The target is a methyltransferase from Solitalea.

Target sequence: MNNSSAAFDYFSSNKLFDSLYSLKTQQLSGKHWTPMAVAQKASAFLAADPGSKILDIGSGVGKFCFIAANLFEKNVFCGIEQRKELINEAEKVKLILEIENVSFIHGDFTKLNFDHYQHFYFYNSFFENLVEDEDYLIDNNATNSGLYQHYTDELHKMLNGRPSGTKVATYQSDHYEIPVGYQLLESHFNKKLNFWLKK

Starting nanobody, numbered sequentially along the chain: QVQLQESGGGLVQPGGSLRLSCAASGSILSILANGWYRQDPGKGRELVALILDNGVINYAGSVKGRFTISRDNAKNTVYLEMSSLKPEDTAVYYCNAIILLPDDEIGAFWGQGTQVTVSS

Backbone model:
């Protein structure tokens, strides 16, 4: 009975997983989504404590959260994202995948209470999307650079306030977000993925 | 309120065919996905077929090649064409829709179910 209904495995490849999203969304995030291999490696680091709650800062369409939650059923993964259309795509995919240990917050992470979360993930290129009013690409626009620096400074301050033992995984980050109290433990994928531990 | 109404179930002989329909009504901004699920008494629902608004279609392995999902966007209706039916296809069939509502909230909605019985 239960073997006769083998589910379609969306987690078997990036291409298959990404097909759950609209073509418009795929075009906007072609090089900005966390690849599966990166998400698998980062989630193994962040989810080592069963029952811990992990925040994806700038979660976009939720790809990291879904891959991580599928691998680590005893952990909770929460994404925060400012763009409503990306939250809508994530909520659609959550309902399709029927994954219960994922939640999403539509909002500005600088207004979020980080005390509810033990460990953190973020993909640096997503901050470009957080500060864009029109196009989500970094350029020589001084206003966009000022907003990007603001969110980088706020994240730095918020991470500095975390207790010892806090883990952070960064993907394609400039490291400005990481306070001096964090020790670099590991680097992966040609130094694109970095694991940090607050001492 | 959003309502889903299934129709087209019934009794059919092995090897026969049926066409299920599910019409969505109510305050709907758009339908993001449609699915057909089936359930035996006392067991969980199993996915049979899924169709996304981007045209992606997925089938359970047990029905692939025998069942076809399609939808008519003008009528907000999803269909399941079932052929080469077997006694093990006997179940209550439920339609599902993932819907963007006018208030920009997204929800999952279910029909009441329609009985399909395959026996001589």
């Amino acid at each position: 009975m239960n073997n006769s209904s083998a589910a379609f495995d969306y987690f078997s490849s990036n291409k298959l997983f990404d097909s759950l999203y609209s073509l418009k969304t795929q075009q906007l995030s072609g090089k900005h989504w966390t690849p599966m291999a990166v998400a698998q490696k980062a989630s193994a680091f962040l989810a080592a404590d069963p029952g811990s709650k992990i925040l994806d800062i700038g979660s976009g369409v939720g790809k990291f959260c879904f891959i991580a939650a599928n691998l680590f059923e005893k952990n909770v993964f929460c994404g925060i994202e400012q763009r409503k259309e990306l939250i809508n795509e994530a909520e659609k995919v959550k309902l399709i995948l029927e994954i219960e240990n994922v939640s999403f917050i539509h909002g500005d992470f600088t207004k979020l209470n980080f005390d509810h979360y033990q460990h953190f993930y973020f993909y640096n290129s997503f901050f470009e999307n957080l500060v864009e009013d029109e196009d989500y690409l970094i350029d020589n626009n001084a206003t966009n650079s000022g907003l990007y620096q603001h969110y980088t400074d706020e994240l730095h301050k918020m991470l500095n306030g975390r207790p010892s033992g806090t883990k952070v995984a960064t993907y394609q980050s400039d490291h400005y977000e990481i306070p001096v109290g964090y020790q670099l433990l590991e680097s992966h994928f040609n130094k694109k993925l970095n694991f940090w531990l607050k001492k | 309120q959003v309502q889903l109404q299934e129709s087209g179930g019934g009794l059919v002989q092995p090897g026969g065919s049926l066409r299920l329909s599910c019409a969505a009504s109510g305050s709907i901004l758009s339908i993001l996905a449609n699915g057909w699920y089936r359930q035996d008494p006392g067991k969980g629902r199993e996915l049979v077929a899924l169709i996304l608004d981007n045209g992606v279609i997925n089938y359970a392995g047990s029905v692939k090649g025998r069942f076809t999902i399609s939808r008519d966007n003008a009528k907000n209706t999803v269909y399941l064409e079932m052929s080469s039916l077997k006694p093990e296809d006997t179940a209550v069939y439920y339609c599902n829709a993932i819907i963007l509502l006018p208030d920009d909230e997204i929800g999952a909605f279910w029909g009441q179910g329609t009985q399909v019985t395959v026996s001589s």

Every structure and every change in binding here comes from computation, not measurement.

## Mutant 1: I98L

The binder's Ile98, in CDR3, rests against the target's Lys92, Leu95 and Ile96. Does I98L weaken the interaction?

Prediction: Yes, it weakens it greatly.

No reliable bound structure emerges. Leucine is the same size as isoleucine but branches farther from the backbone, so this helical patch probably demands a particular shape.

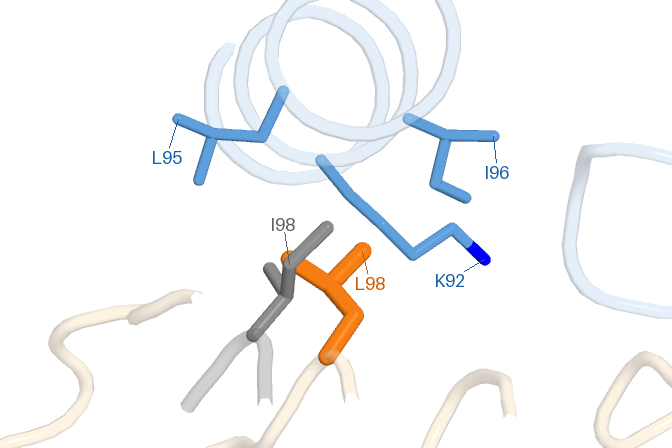
I98L beside the target's Lys92, Leu95 and Ile96, with the old side chain in gray, the new one in orange and target residues in blue. Only one of the repeated predictions is pictured each time, with dashes for its possible hydrogen bonds; the text follows the consensus of the predictions, so the two can differ.

## Mutant 2: L50Y and I98T

The binder's Leu50, in CDR2, only grazes the target's Tyr10 and Ile96, while Ile98 sits on the helix. In which direction do L50Y and I98T push binding?

Prediction: Steeply downward.

Where this binder sits is uncertain. Tyrosine may crowd the interface, or the smaller, polar threonine may cover the helix poorly, but the effects can't be separated.

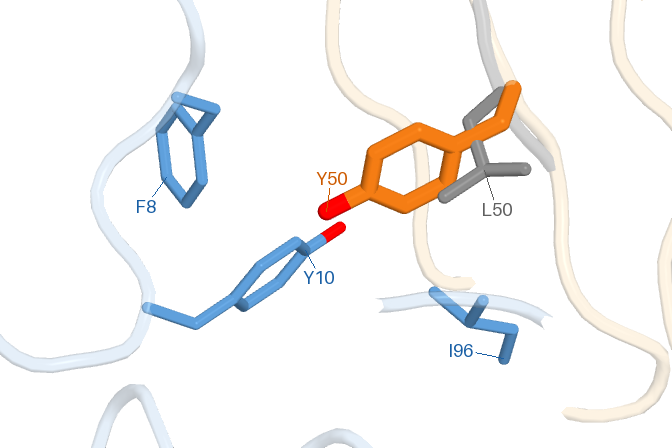
L50Y, laid onto the earlier design's pose, with the target's Phe8, Tyr10 and Ile96.

## Mutant 3: L52I

In CDR2, the binder's Leu52 leans on the target's Leu20. Does the L52I mutant bind more tightly than the best design so far, still the starting one?

Prediction: Yes, it binds more tightly.

Ile52 keeps Leu20 and also reaches the target's Ile96. Its shape seems better suited to bridging these two hydrophobic side chains, and the swap carries forward.

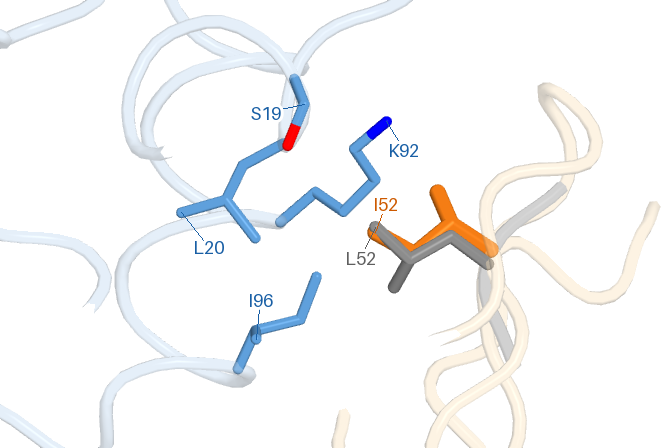
L52I among the target's Ser19, Leu20, Lys92 and Ile96.

## Mutant 4: Y59H

The binder's Tyr59, in CDR2, just brushes the target's Phe8. Does Y59H weaken the interaction?

Prediction: No, it is essentially unaffected.

Histidine makes the same glancing contact, suggesting that this side chain contributes little. Tyr59 stays.

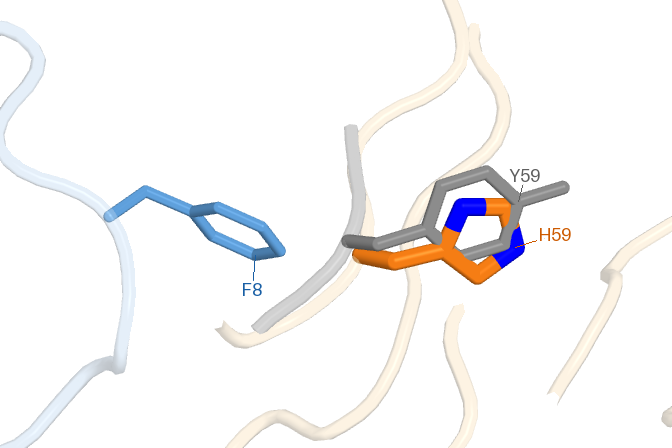
Y59H near the target's Phe8.

## Mutant 5: N58V

Next door, the binder's Asn58 lies against the target's Phe8 and Tyr10 and hydrogen-bonds to the latter. Which way does N58V move binding?

Prediction: Upward.

Val58 gives up the hydrogen bond but keeps Phe8, and the binder's Leu50 now settles against Tyr10. Nonpolar contact with these aromatic rings is apparently worth more than a bond that water could also supply. N58V joins L52I in the best design so far.

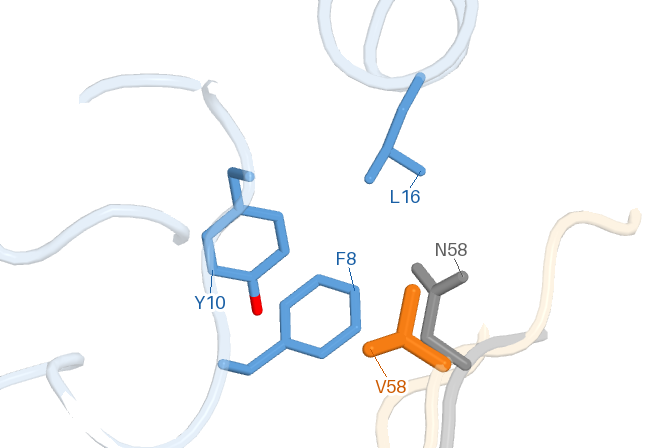
N58V with the target's Phe8, Tyr10 and Leu16.

## Mutant 6: Y59P

The binder's Tyr59 still only skims the target's Phe8. Does the Y59P mutant bind more tightly than the best design so far?

Prediction: No, binding is weaker.

Proline skims Phe8 too, but the binder's Ile52 loses the target's Ile96. Proline restricts the backbone and lacks an amide hydrogen, so it may distort this end of CDR2. The swap is dropped.

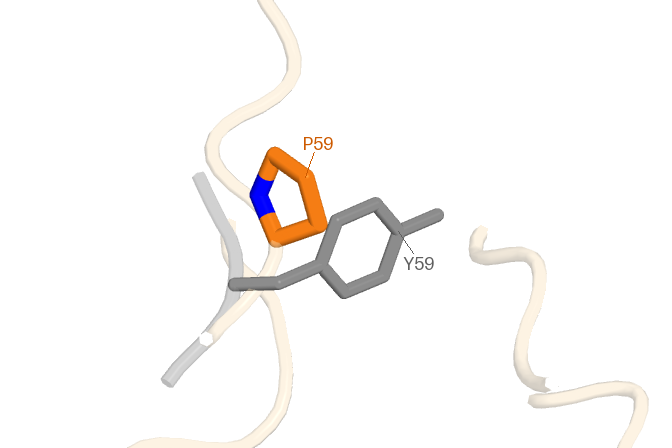
Y59P, with no target residue close enough to be drawn.

## Mutant 7: I52T and V58P

The binder's Ile52 spans the target's Leu20 and Ile96, and Val58 rests on the target's Phe8. Do I52T and V58P weaken the interaction?

Prediction: Yes, they weaken it.

Pro58 still meets Phe8, but Thr52 holds no lasting contact, and a salt bridge from the binder's Asp53 to the target's Lys92 disappears. Threonine may be too small and polar here, though proline could also be bending the loop. Neither is kept.

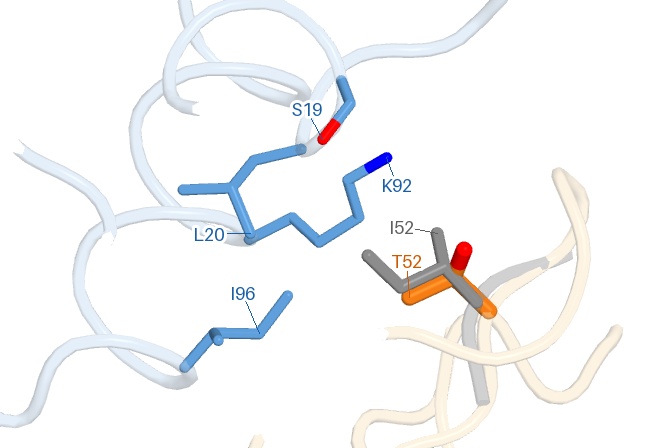
I52T among the target's Ser19, Leu20, Lys92 and Ile96.

## Mutant 8: V56D and I106W

The binder's Val56, in CDR2, lightly touches the target's Ser19, and Ile106, in CDR3, lies on the target's Asn88. In which direction do V56D and I106W push binding?

Prediction: Far downward.

The complex can't be modelled with confidence. Tryptophan may be too bulky against the helix, or the new charge may be unwelcome in CDR2.

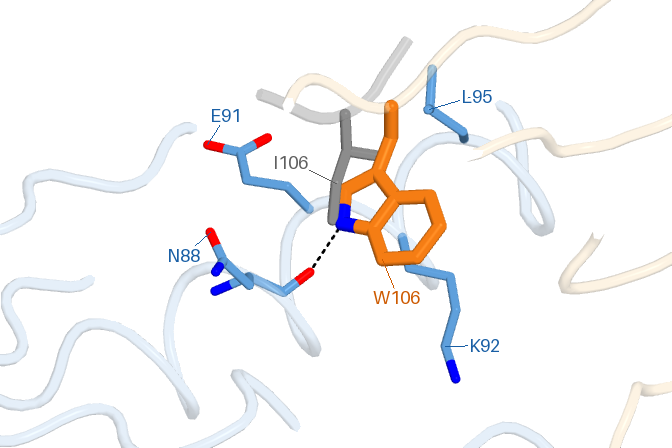
I106W beside the target's Asn88, Glu91, Lys92 and Leu95.

## Mutant 9: I52D

The binder's Ile52 sits between the target's Leu20 and Ile96. Does the I52D mutant bind more tightly than the best design so far?

Prediction: No, binding is much weaker.

No dependable binding arrangement appears. Burying a carboxylate between greasy side chains strips away its water with little in return, which likely explains the result.

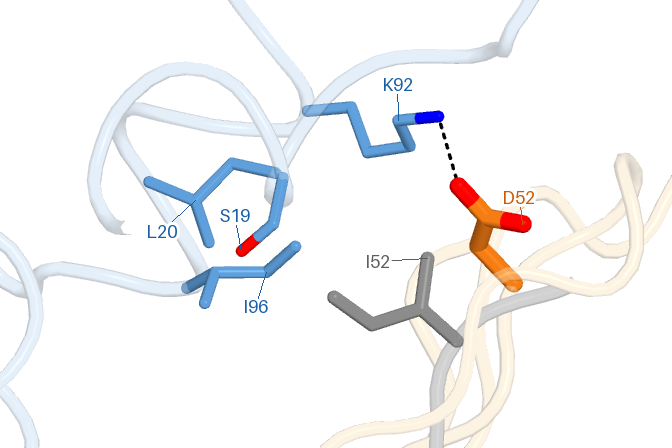
I52D among the target's Ser19, Leu20, Lys92 and Ile96.

## Mutant 10: A33Y

In CDR1, the binder's Ala33 nestles against the target's Ile96. Does A33Y weaken the interaction?

Prediction: Yes, severely.

The binder finds no convincing placement. If a methyl group already reaches the target, there is probably no room for a ring.

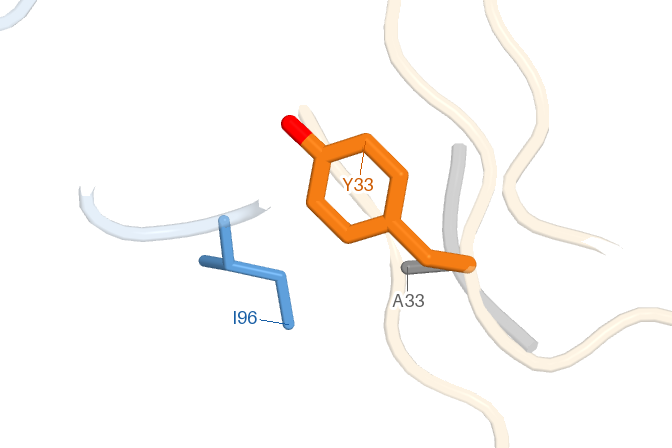
A33Y next to the target's Ile96.

## Mutant 11: A33F and D53E

The binder's Ala33 contacts the target's Ile96, while Asp53, in CDR2, pairs with the target's Lys92. Which way do A33F and D53E move binding?

Prediction: Sharply downward.

Phe33 touches Ile96, but the binder's Ile52 no longer does. Glu53 loses the salt bridge and lies near the target's Glu89, another negative charge. Both crowding and repulsion could contribute.

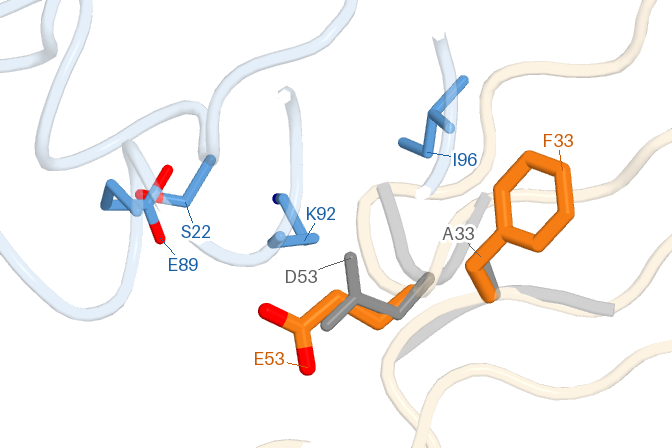
D53E and A33F with the target's Ser22, Glu89, Lys92 and Ile96.

## Mutant 12: Y59W

The binder's Tyr59 has only marginal contact with the target's Phe8. Does the Y59W mutant bind more tightly than the best design so far?

Prediction: No, binding is essentially unchanged.

The larger ring gets no more of Phe8. Taken with histidine and proline, this suggests that the backbone matters more here than ring size. Tyr59 stays.

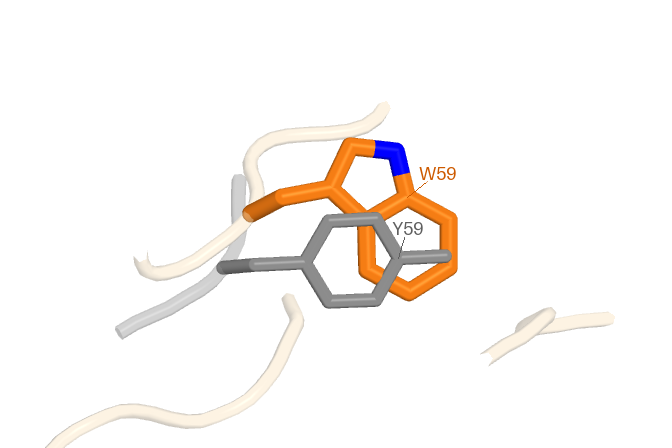
Y59W, with no target residue near enough to be drawn.

## Mutant 13: D53Y and I98L

The binder's Asp53 forms its salt bridge with the target's Lys92, and Ile98 covers that lysine along with Leu95 and Ile96. Do D53Y and I98L weaken the interaction?

Prediction: Yes, by a wide margin.

The bound structure is uncertain. Tyrosine removes the charge that paired with Lys92, but I98L alone was heavily penalized in the starting design, so the cost of D53Y is unknown.

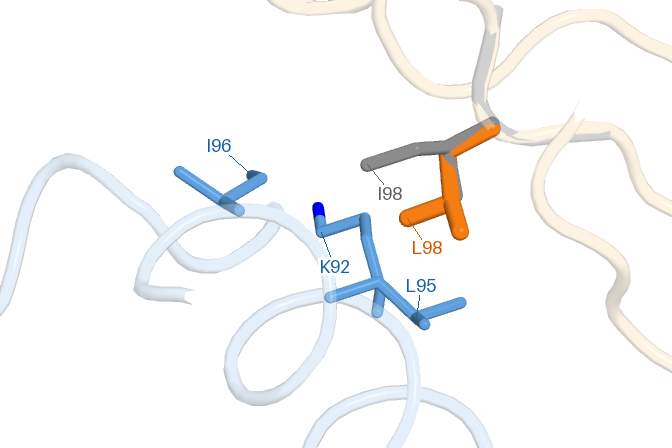
I98L, laid onto the earlier design's pose, with the target's Lys92, Leu95 and Ile96.

## Mutant 14: I98L

With L52I and N58V in place, the binder's Ile98 still meets the target's Lys92, Leu95 and Ile96. In which direction does I98L alone push binding now?

Prediction: Strongly downward.

Again there is no trustworthy model of the complex. The CDR2 swaps don't compensate, which supports the idea that isoleucine's shape matters here.

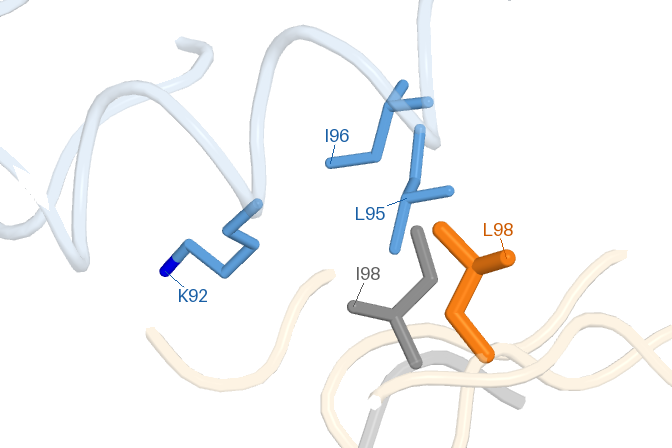
I98L against the target's Lys92, Leu95 and Ile96.

## Mutant 15: D104N and I106V

In CDR3, the binder's Asp104 hardly reaches the target's Lys84 and Asn88, while Ile106 rests on Asn88. Does the mutant with D104N and I106V bind more tightly than the best design so far?

Prediction: Yes, it binds far more tightly.

Asn104 lies against Lys84, makes a backbone hydrogen bond with it, and hydrogen-bonds to Asn88. Val106 keeps Asn88 and adds the target's Glu91, while the binder's Glu105 gains a salt bridge to Lys84. A neutral amide and a shorter side chain may let the loop sit closer to the helix, though neither swap can be credited alone. Both are kept.

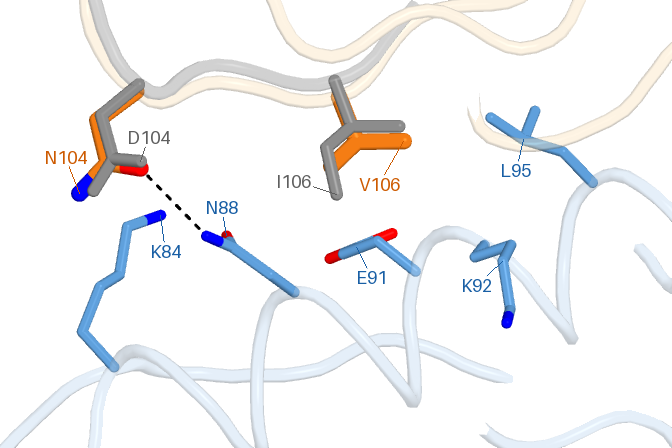
I106V and D104N with the target's Lys84, Asn88, Glu91, Lys92 and Leu95.

## What this target wants

The best design overall carries L52I, N58V, D104N and I106V. Its interface is modelled with confidence, and it is predicted to bind far better than the start.

Final sequence: QVQLQESGGGLVQPGGSLRLSCAASGSILSILANGWYRQDPGKGRELVALIIDNGVIVYAGSVKGRFTISRDNAKNTVYLEMSSLKPEDTAVYYCNAIILLPDNEVGAFWGQGTQVTVSS

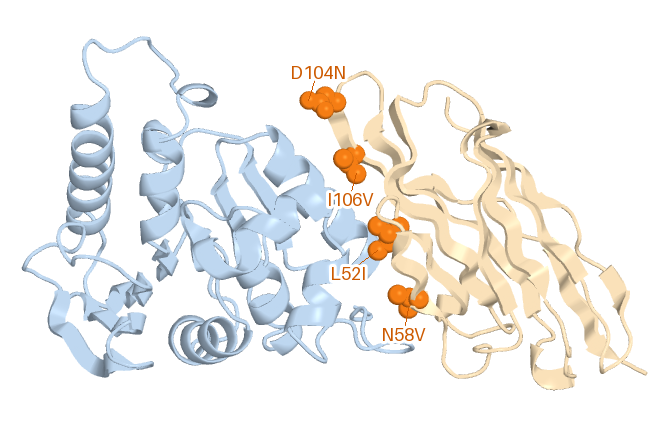
The whole final complex, with the target in pale blue, the binder in pale orange and the side chains that differ from the start as orange spheres.

The predictions favor compact hydrophobic side chains at the center: the binder's Ile98 on the target's Lys92, Leu95 and Ile96, and Ile52 between the target's Leu20 and Ile96. The binder's Val58 and Leu50 cover the target's Phe8 and Tyr10, respectively, while its Leu32 and Ala108 rest on the target's Lys92 and Leu95.

Around that core, they favor well-matched polar partners. The binder's Asp53 pairs with the target's Lys92, and its Asn54 hydrogen-bonds to the backbone of the target's Ser19 and Tyr21. In CDR3, Asn104, Glu105 and Val106 together engage the target's Lys84, Asn88 and Glu91.

On the binder, the predictions argue against leucine at 98, aspartate at 52, tyrosine at 33 and proline at 59, although 59 tolerates other rings. Large rings at 50, 53 and 106, phenylalanine at 33, threonine at 52 or 98, glutamate at 53, aspartate at 56 and proline at 58 are also suspect, but each was tried only alongside another swap.